# Varying a nanobody against an anti-sigma factor antagonist

The target is a bacterial anti-sigma factor antagonist, or possibly one domain of it. The nanobody's site is largely helical, mixing hydrophobic side chains with positively charged lysines and arginines. All structures and binding effects described here are computed, and none has been measured.

Target sequence: MEVTTENENGTLIARAGGRIDGTNAAEFENAMQTAIGGTEGAVVLDCEELSYISSAGLRAILRIAKDLNRRAVKFVLCSLSDPIREVFQISGFDKIINIHANRSGAVSAVAS

Starting nanobody: EVQLVESGGGLVQAGGSLRLSCVASGIDVDDYVLAWYRQPPGNERDWVATILARSIGYADSVKGRFTVSRDNAKNTLYLQMNSLEPEDTATYYCWDFDNEIWGQGTLVTVSS

Structure prediction before any mutation:
């Protein structure tokens, strides 16, 4: 599990790669919170390299989404594979977190 | 210890209304990602609605008829159910995503 970040015109782009499960969900959450810090710009979580997510990983994403929502910071996901998108849909997470097909769509959505 | 206790279920005629309550202890309802699920007789639990900070998401089947709210002073999550249909018959559960805790459920029966 690896998290890398870049800044694109005030938007934080975090890329999550590999597997997020009960053994590393806390590490993932900590890496995200460190990267987010006190950012006032939008946050995009790019999941193109994400192959698997467990319930613990979903909870970590929900906690991040909750914190950013309270701060009025836009938070979106993008590039979910079909299996992972299905997990979000079954839990209703796609109704409370905006998910885009790709990075360019996500960046455009938070720029508006 | 985290506990969720649902109440307010009962028998109601089609077209009627009910308000379900989920009283929380061990957590604050405005600090956690909470959801309503329901389990129709002989079926799996279905997602109904989730509240995440200031955002609320609804399943398509209940959107426009059900409303989630909370009362922080009473530490209670509500599900207002209007225009009830026989297909809404189910045991309704409150769920805490962070702690993975279910309540015991409250039965709603909608008669034609």
């Amino acid at each position: 599990m690896e998290v890398t970040t870049e800044n694109e015109n005030g938007t934080l782009i975090a890329r999550a790669g590999g597997r997020i499960d009960g053994t590393n969900a806390a590490e993932f959450e900590n890496a995200m919170q460190t990267a987010i810090g006190g950012t006032e710009g939008a946050v995009v979580l790019d999941c193109e390299e994400l192959s698997y997510i467990s319930s613990a990983g979903l909870r970590a994403i929900l906690r991040i989404a909750k914190d950013l929502n309270r701060r009025a910071v836009k938070f979106v996901l993008c590039s979910l594979s079909d299996p992972i998108r299905e997990v979000f849909q079954i839990s209703g997470f796609d109704k409370i977190i905006n998910i885009h097909a790709n990075r360019s769509g996500a960046v455009s959505a938070v720029a508006s | 210890e985290v506990q969720l206790v649902e109440s307010g279920g009962g028998l109601v005629q089609a077209g009627g209304s009910l308000r379900l309550s989920c009283v929380a202890s061990g957590i604050d309802v405005d600090d956690y990602v909470l959801a309503w699920y329901r389990q129709p007789p002989g079926n799996e639990r279905d997602w109904v609605a989730t509240i995440l900070a200031r955002s609320i998401g609804y399943a398509d089947s209940v959107k426009g008829r059900f409303t989630v709210s909370r009362d922080n002073a009473k530490n209670t999550l509500y599900l207002q159910m209007n225009s009830l249909e026989p297909e809404d018959t189910a045991t309704y559960y409150c769920w805490d995503f962070d702690n993975e805790i279910w309540g015991q459920g409250t039965l709603v029966t909608v008669s034609s």

Numbering runs sequentially along each chain rather than following an antibody scheme. Each variant is compared with the incumbent, the best design so far.

Initially, the binder's Trp47, Thr50, Leu52 and Phe97 cover a patch that includes target Leu62, Ala65, Gly92, Phe93 and Ile96. Acidic residues in the framework and in the CDR1 and CDR3 loops pair with the target's positive charges, while CDR2 hydrogen-bonds to target Asn69.

## CDR1 and the aromatic position of CDR3

The variant p.Tyr32Asn/p.Phe97Trp scores above the starting design and becomes the incumbent. Binder position 32 only grazes target Lys66 with either residue. Trp97 keeps phenylalanine's contacts with target Leu62 and Phe93 and also reaches Arg59. The larger ring may explain the gain, but neither substitution is tested alone. Elsewhere, binder Asp98 gains a backbone hydrogen bond to target Arg63, while CDR2 loses its bonds to target Asn69.

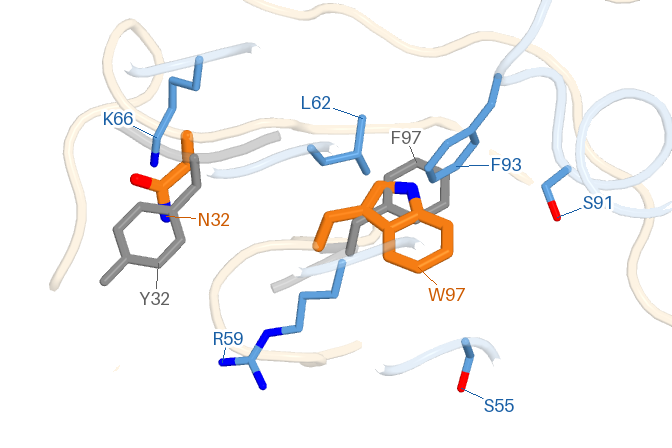
The p.Tyr32Asn/p.Phe97Trp substitutions, with old side chains gray, new ones orange, and target residues including Arg59, Leu62, Lys66 and Phe93 blue. Only one of the repeated predictions is pictured each time, with dashes for its possible hydrogen bonds; the text goes by what most predictions agree on, which may be fewer bonds.

Lengthening a CDR1 acid through p.Asp30Glu is predicted to be harmless but no improvement, so the incumbent stays. Neither residue holds a steady target contact in this comparison, and the charge is unchanged.

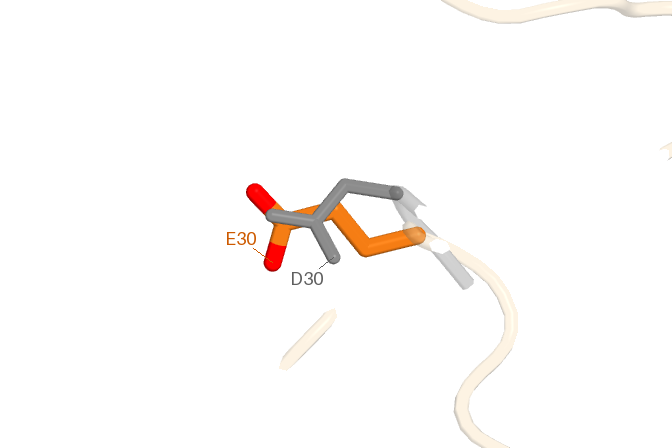
The p.Asp30Glu substitution, with no target residue near enough to draw.

## The flanks of CDR2 and the edge of CDR1

The pair p.Thr50Glu/p.Tyr58Met is computed to be unfavorable. Glu50 keeps threonine's contact with target Ile96 and adds Phe93, but placing a charge against hydrophobic groups probably carries a cost in shedding water. Met58 loses tyrosine's backbone hydrogen bond to target Lys95. Either change could be responsible.

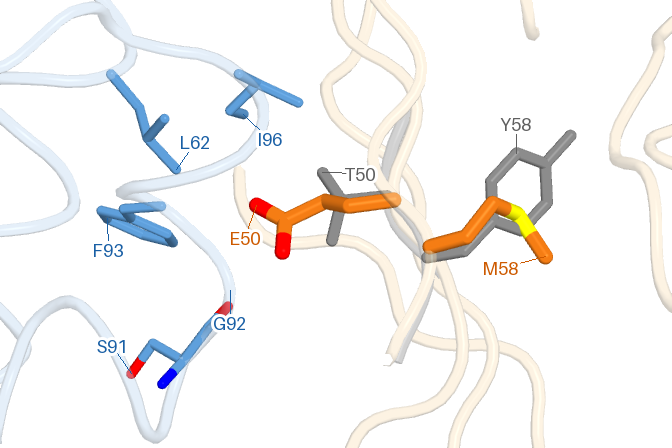
The p.Thr50Glu/p.Tyr58Met substitutions with target Leu62, Ser91, Gly92, Phe93 and Ile96.

With p.Asp28Thr, the design ranks higher, and the substitution is carried forward. Neither residue contacts the target steadily. Elsewhere, binder Leu52 reaches target Leu62, and binder Arg54 and Ser55 recover their hydrogen bonds to target Asn69. The effect may be indirect, through loop shape, though the contacts do not show how.

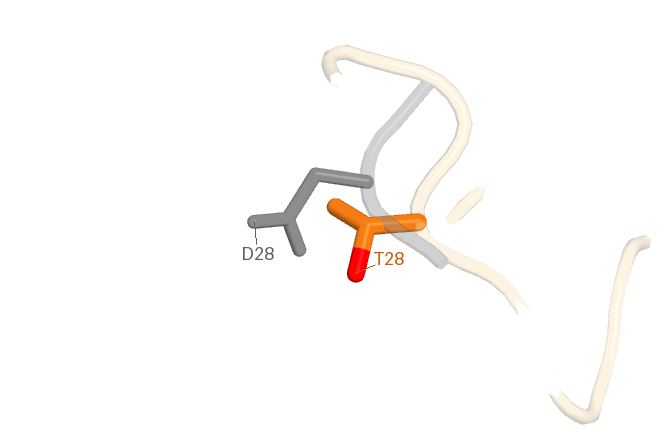
The p.Asp28Thr substitution, with no target residue within drawing range.

The aromatic exchange p.Tyr58Trp scores below the incumbent. Both rings merely brush target Lys95, so the added bulk buys no packing. Binder Asp98 loses its salt bridge to target Arg63, but nothing local explains the decline.

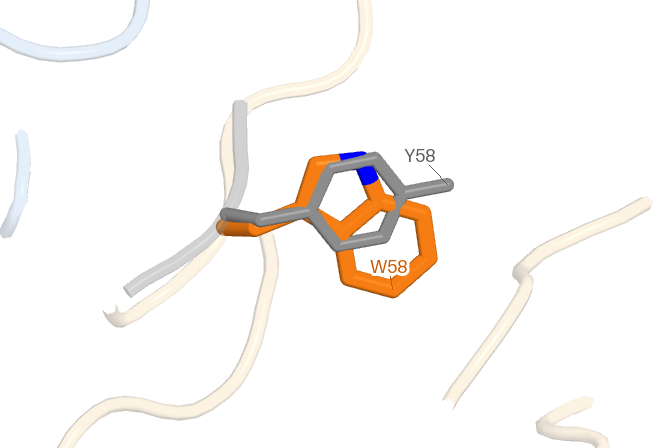
The p.Tyr58Trp substitution, with no target residue close enough to show.

## The charged contacts and binder position 50

In CDR3, p.Asp98Glu is predicted to be helpful and joins the incumbent. Aspartate forms salt bridges with target Arg63 and Lys66, plus backbone hydrogen bonds to target Arg59 and Arg63. Glutamate keeps only the Lys66 bridge and lies against Arg63. Its extra methylene may allow a more comfortable fit, a reminder that more polar contacts need not mean a better design.

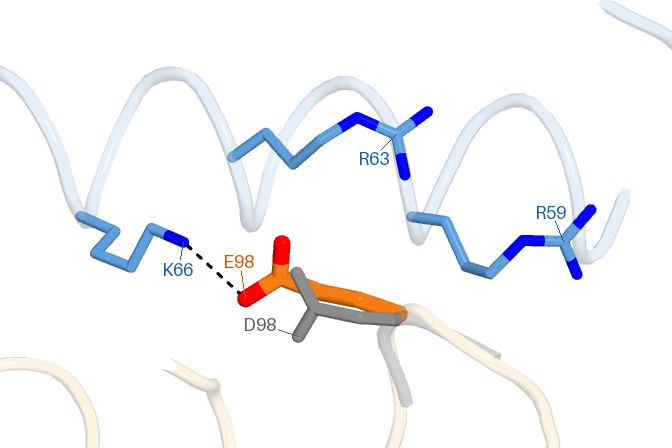
The p.Asp98Glu substitution beside target Arg59, Arg63 and Lys66.

Removing a CDR1 charge with p.Asp31Thr is computed to be unfavorable. The backbone hydrogen bond to target Lys66 survives, but neutral threonine cannot replace the salt bridge to target Arg70, which is the likely cost. Packing against target Ser91 and Arg63 also drops away elsewhere.

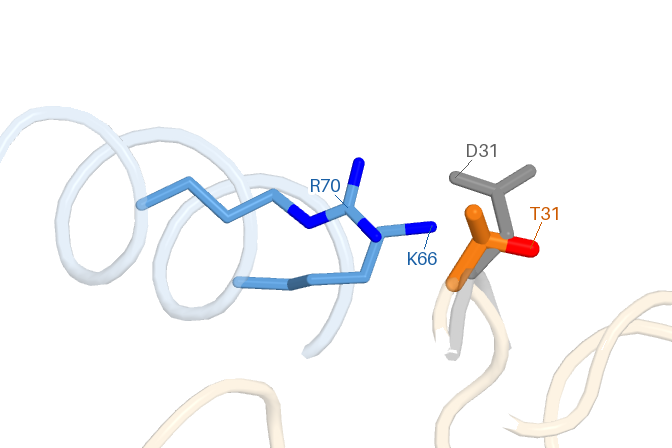
The p.Asp31Thr substitution with target Lys66 and Arg70.

The variant p.Thr50Tyr ranks far lower. Tyrosine retains the contact with target Ile96 and adds Lys95, yet binder Trp47 leaves target Ser91 and Gly92, and binder Leu52 leaves target Leu62. Although binder Trp97 picks up contacts, the bulky ring seems to disrupt its neighbors' fit.

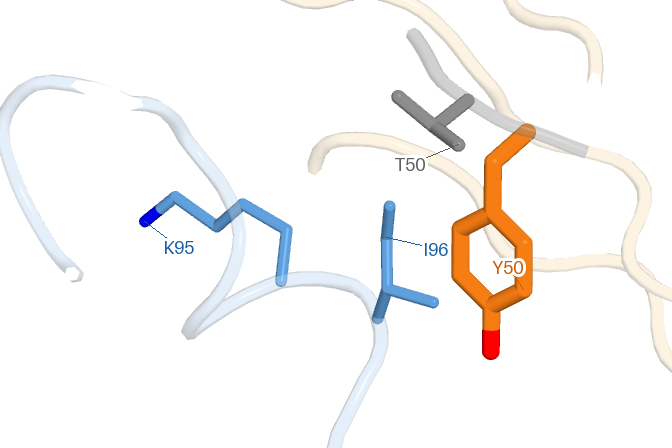
The p.Thr50Tyr substitution beside target Lys95 and Ile96.

Together, p.Glu98Leu/p.Glu100Asp are predicted to be harmful. Leu98 still rests on target Arg63 but cannot form the salt bridge to Lys66. The shorter Asp100 keeps its bridge to target Arg59 while ceasing to pack against it. Both charge and reach may matter, but this variant cannot separate them.

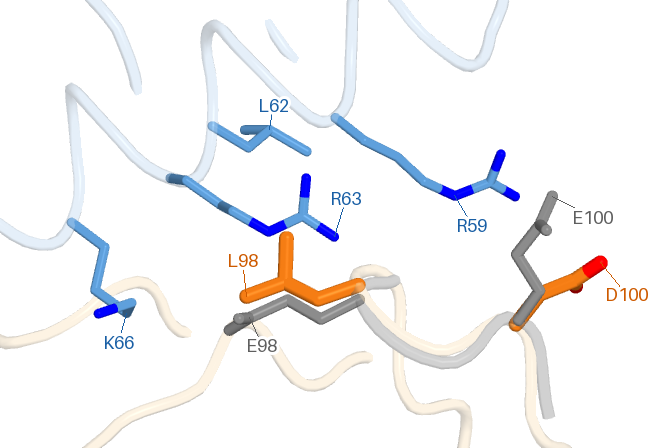
The p.Glu98Leu/p.Glu100Asp substitutions with target Arg59, Leu62, Arg63 and Lys66.

## CDR2 beside target Asn69 and Ile96

The variant p.Ser55Ala ranks about level with the incumbent and is not adopted. Alanine gives up serine's hydrogen bond to target Asn69 and only skims that residue and Ile96. The bond appears dispensable, perhaps because water can satisfy the asparagine about as well.

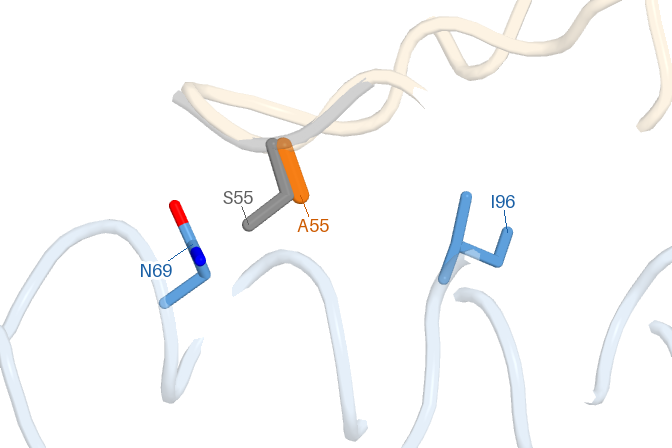
The p.Ser55Ala substitution near target Asn69 and Ile96.

Introducing an acid with p.Gly57Asp is computed to be unfavorable. Glycine lightly touches target Lys95 and Ile96, whereas aspartate grazes target Asn98 and finds no salt bridge. Binder Trp47 and Leu52 both lose packing, suggesting that a side chain here shifts how the nanobody sits.

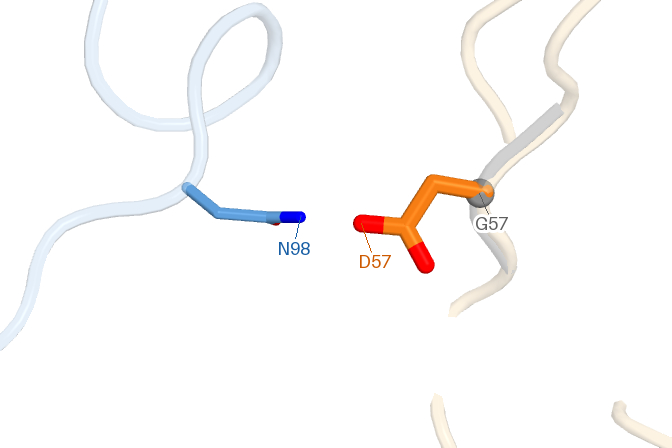
The p.Gly57Asp substitution near target Asn98, with the old binder laid onto the new pose.

Back at position 55, p.Ser55Gly scores far below the incumbent. The hydrogen bond to target Asn69 disappears, and binder Leu52 loses contact with target Leu62, Asn69 and Ile96. Since alanine loses the same bond harmlessly, the likelier cause is glycine's backbone flexibility, which could unsettle the loop that positions Leu52.

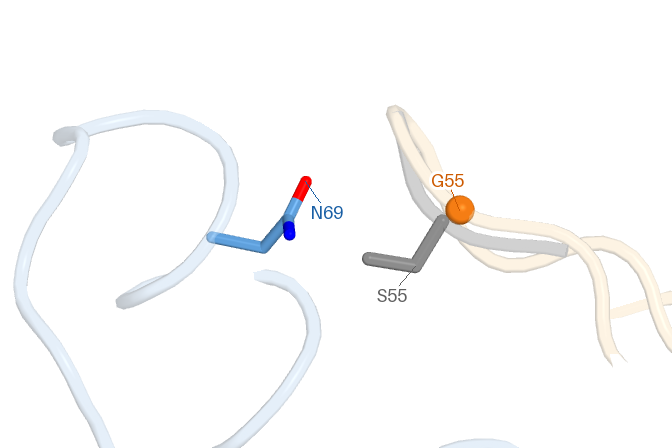
The p.Ser55Gly substitution with target Asn69.

The substitution p.Ala53Gln is predicted to be very harmful. Alanine simply rests against target Asn69, while glutamine packs against and hydrogen-bonds to both Asn69 and Lys66. However, binder Asp30, Val33 and Leu52 lose their respective contacts with target Arg70, Lys66 and Leu62. The new bonds seem to come at the expense of the surrounding fit.

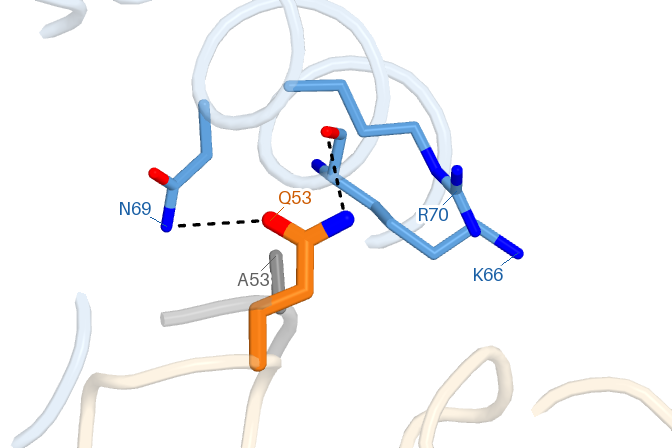
The p.Ala53Gln substitution beside target Lys66, Asn69 and Arg70.

The combination p.Ser55Gly/p.Gly57Ser ranks lower than the incumbent. Position 55 again loses its bond to target Asn69, and Ser57 only brushes target Lys95, where glycine also skims Ile96. Binder Trp47 and Leu52 lose some packing. The decline is milder than with Gly55 alone, so Ser57 may partly compensate in this setting.

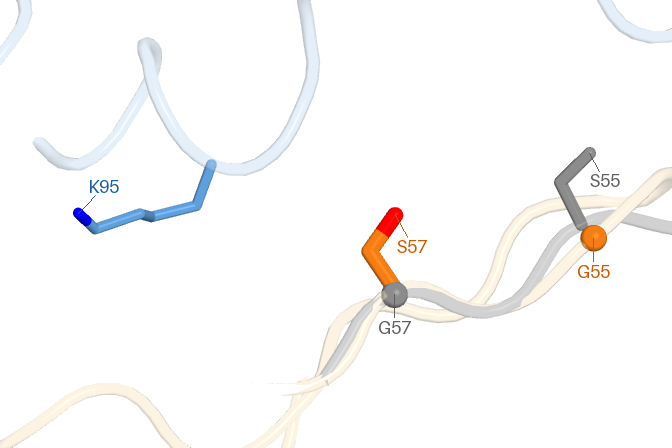
The p.Ser55Gly/p.Gly57Ser substitutions near target Lys95, with the old binder overlaid on the new pose.

A neutral amide, p.Gly57Asn, scores below the incumbent. In place of glycine's glancing contacts, asparagine hydrogen-bonds to the backbone of target Lys95, but binder Asp30, Val33 and Trp47 each lose a contact. Because aspartate and asparagine both fare worse, charge alone is unlikely to explain the preference for glycine.

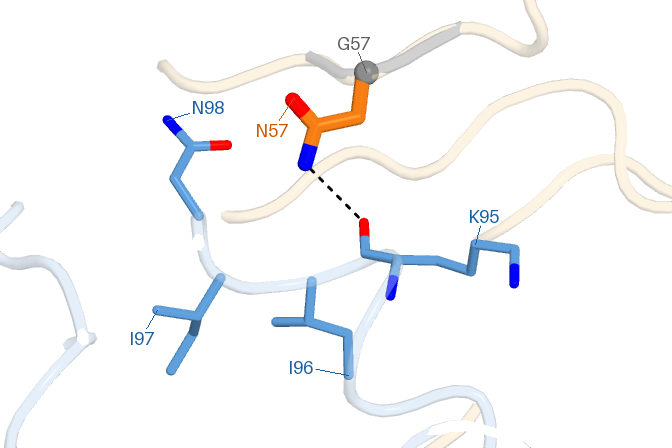
The p.Gly57Asn substitution with target Lys95 through Asn98, the old binder superimposed on the new pose.

Exchanging hydrophobic residues through p.Leu52Phe is computed to be strongly unfavorable. Phenylalanine keeps leucine's contacts with target Ala65, Lys66, Asn69 and Ile96 but misses Leu62. CDR1 also loses backbone hydrogen bonds, despite new polar contacts there and elsewhere. A flat, rigid ring probably fits this spot less well than a branched chain.

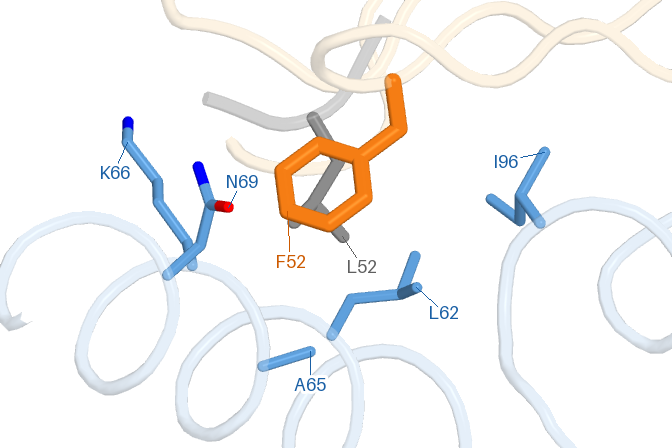
The p.Leu52Phe substitution among target Leu62, Ala65, Lys66, Asn69 and Ile96.

The pair p.Ser55Ala/p.Ile56Thr is predicted to be neutral, leaving the incumbent in place. Ala55 again forgoes the bond to target Asn69. Binder position 56 only skirts target Lys95 and Ile96 with either residue, which may be why it tolerates a smaller, more polar side chain.

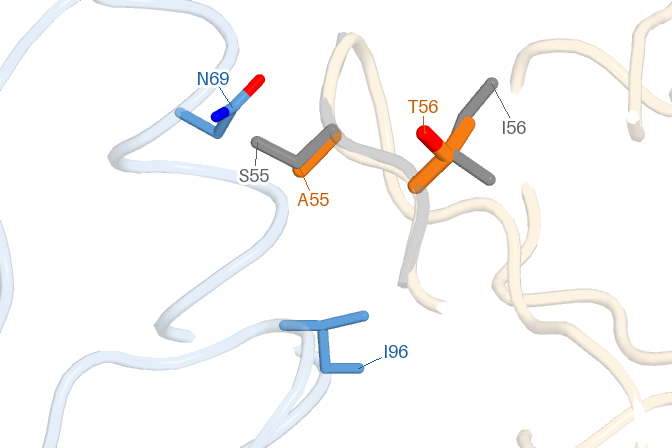
The p.Ser55Ala/p.Ile56Thr substitutions near target Asn69 and Ile96.

## The whole interface

The best design carries p.Asp28Thr/p.Tyr32Asn/p.Phe97Trp/p.Asp98Glu. It ranks far higher than the start, and its interface is predicted with confidence.

Final nanobody: EVQLVESGGGLVQAGGSLRLSCVASGITVDDNVLAWYRQPPGNERDWVATILARSIGYADSVKGRFTVSRDNAKNTLYLQMNSLEPEDTATYYCWDWENEIWGQGTLVTVSS

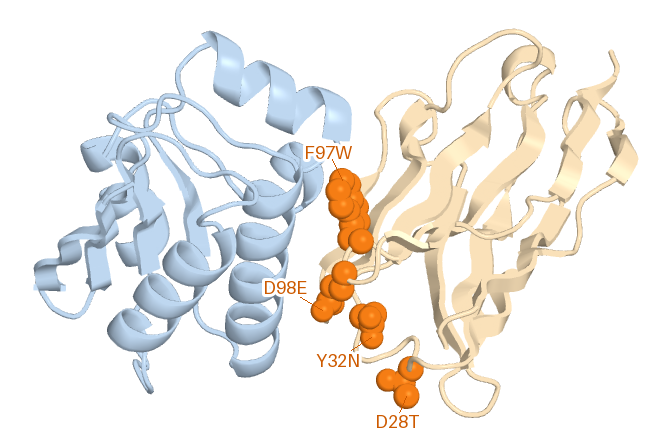
The final complex, with the target pale blue, the binder pale orange, and side chains that differ from the start as orange spheres.

The predictions favor a closely fitted hydrophobic center. Binder Leu52 spans target Leu62, Ala65 and Ile96, while binder Trp97, introduced together with Asn32, covers target Leu62, Ser91 and Phe93. Framework Trp47 is never varied, but many lower-ranked variants lose some of its packing.

Around that center, they favor acids facing the target's bases: binder Asp31 with Arg70, Glu98 with Lys66, and probably Glu100 with Arg59. Binder Asp60 also pairs with target Lys95, though its contribution is untested. Away from the contacts, threonine is preferred over aspartate at binder position 28.

In CDR2, the predicted preference is for compact residues: Thr50, Ala53, Gly57, and serine or alanine at 55. The changes to avoid are bulk at 50 or 53, phenylalanine at 52, glycine at 55, and removal of the paired acids. A new hydrogen bond is not expected to help if it displaces the packing around it.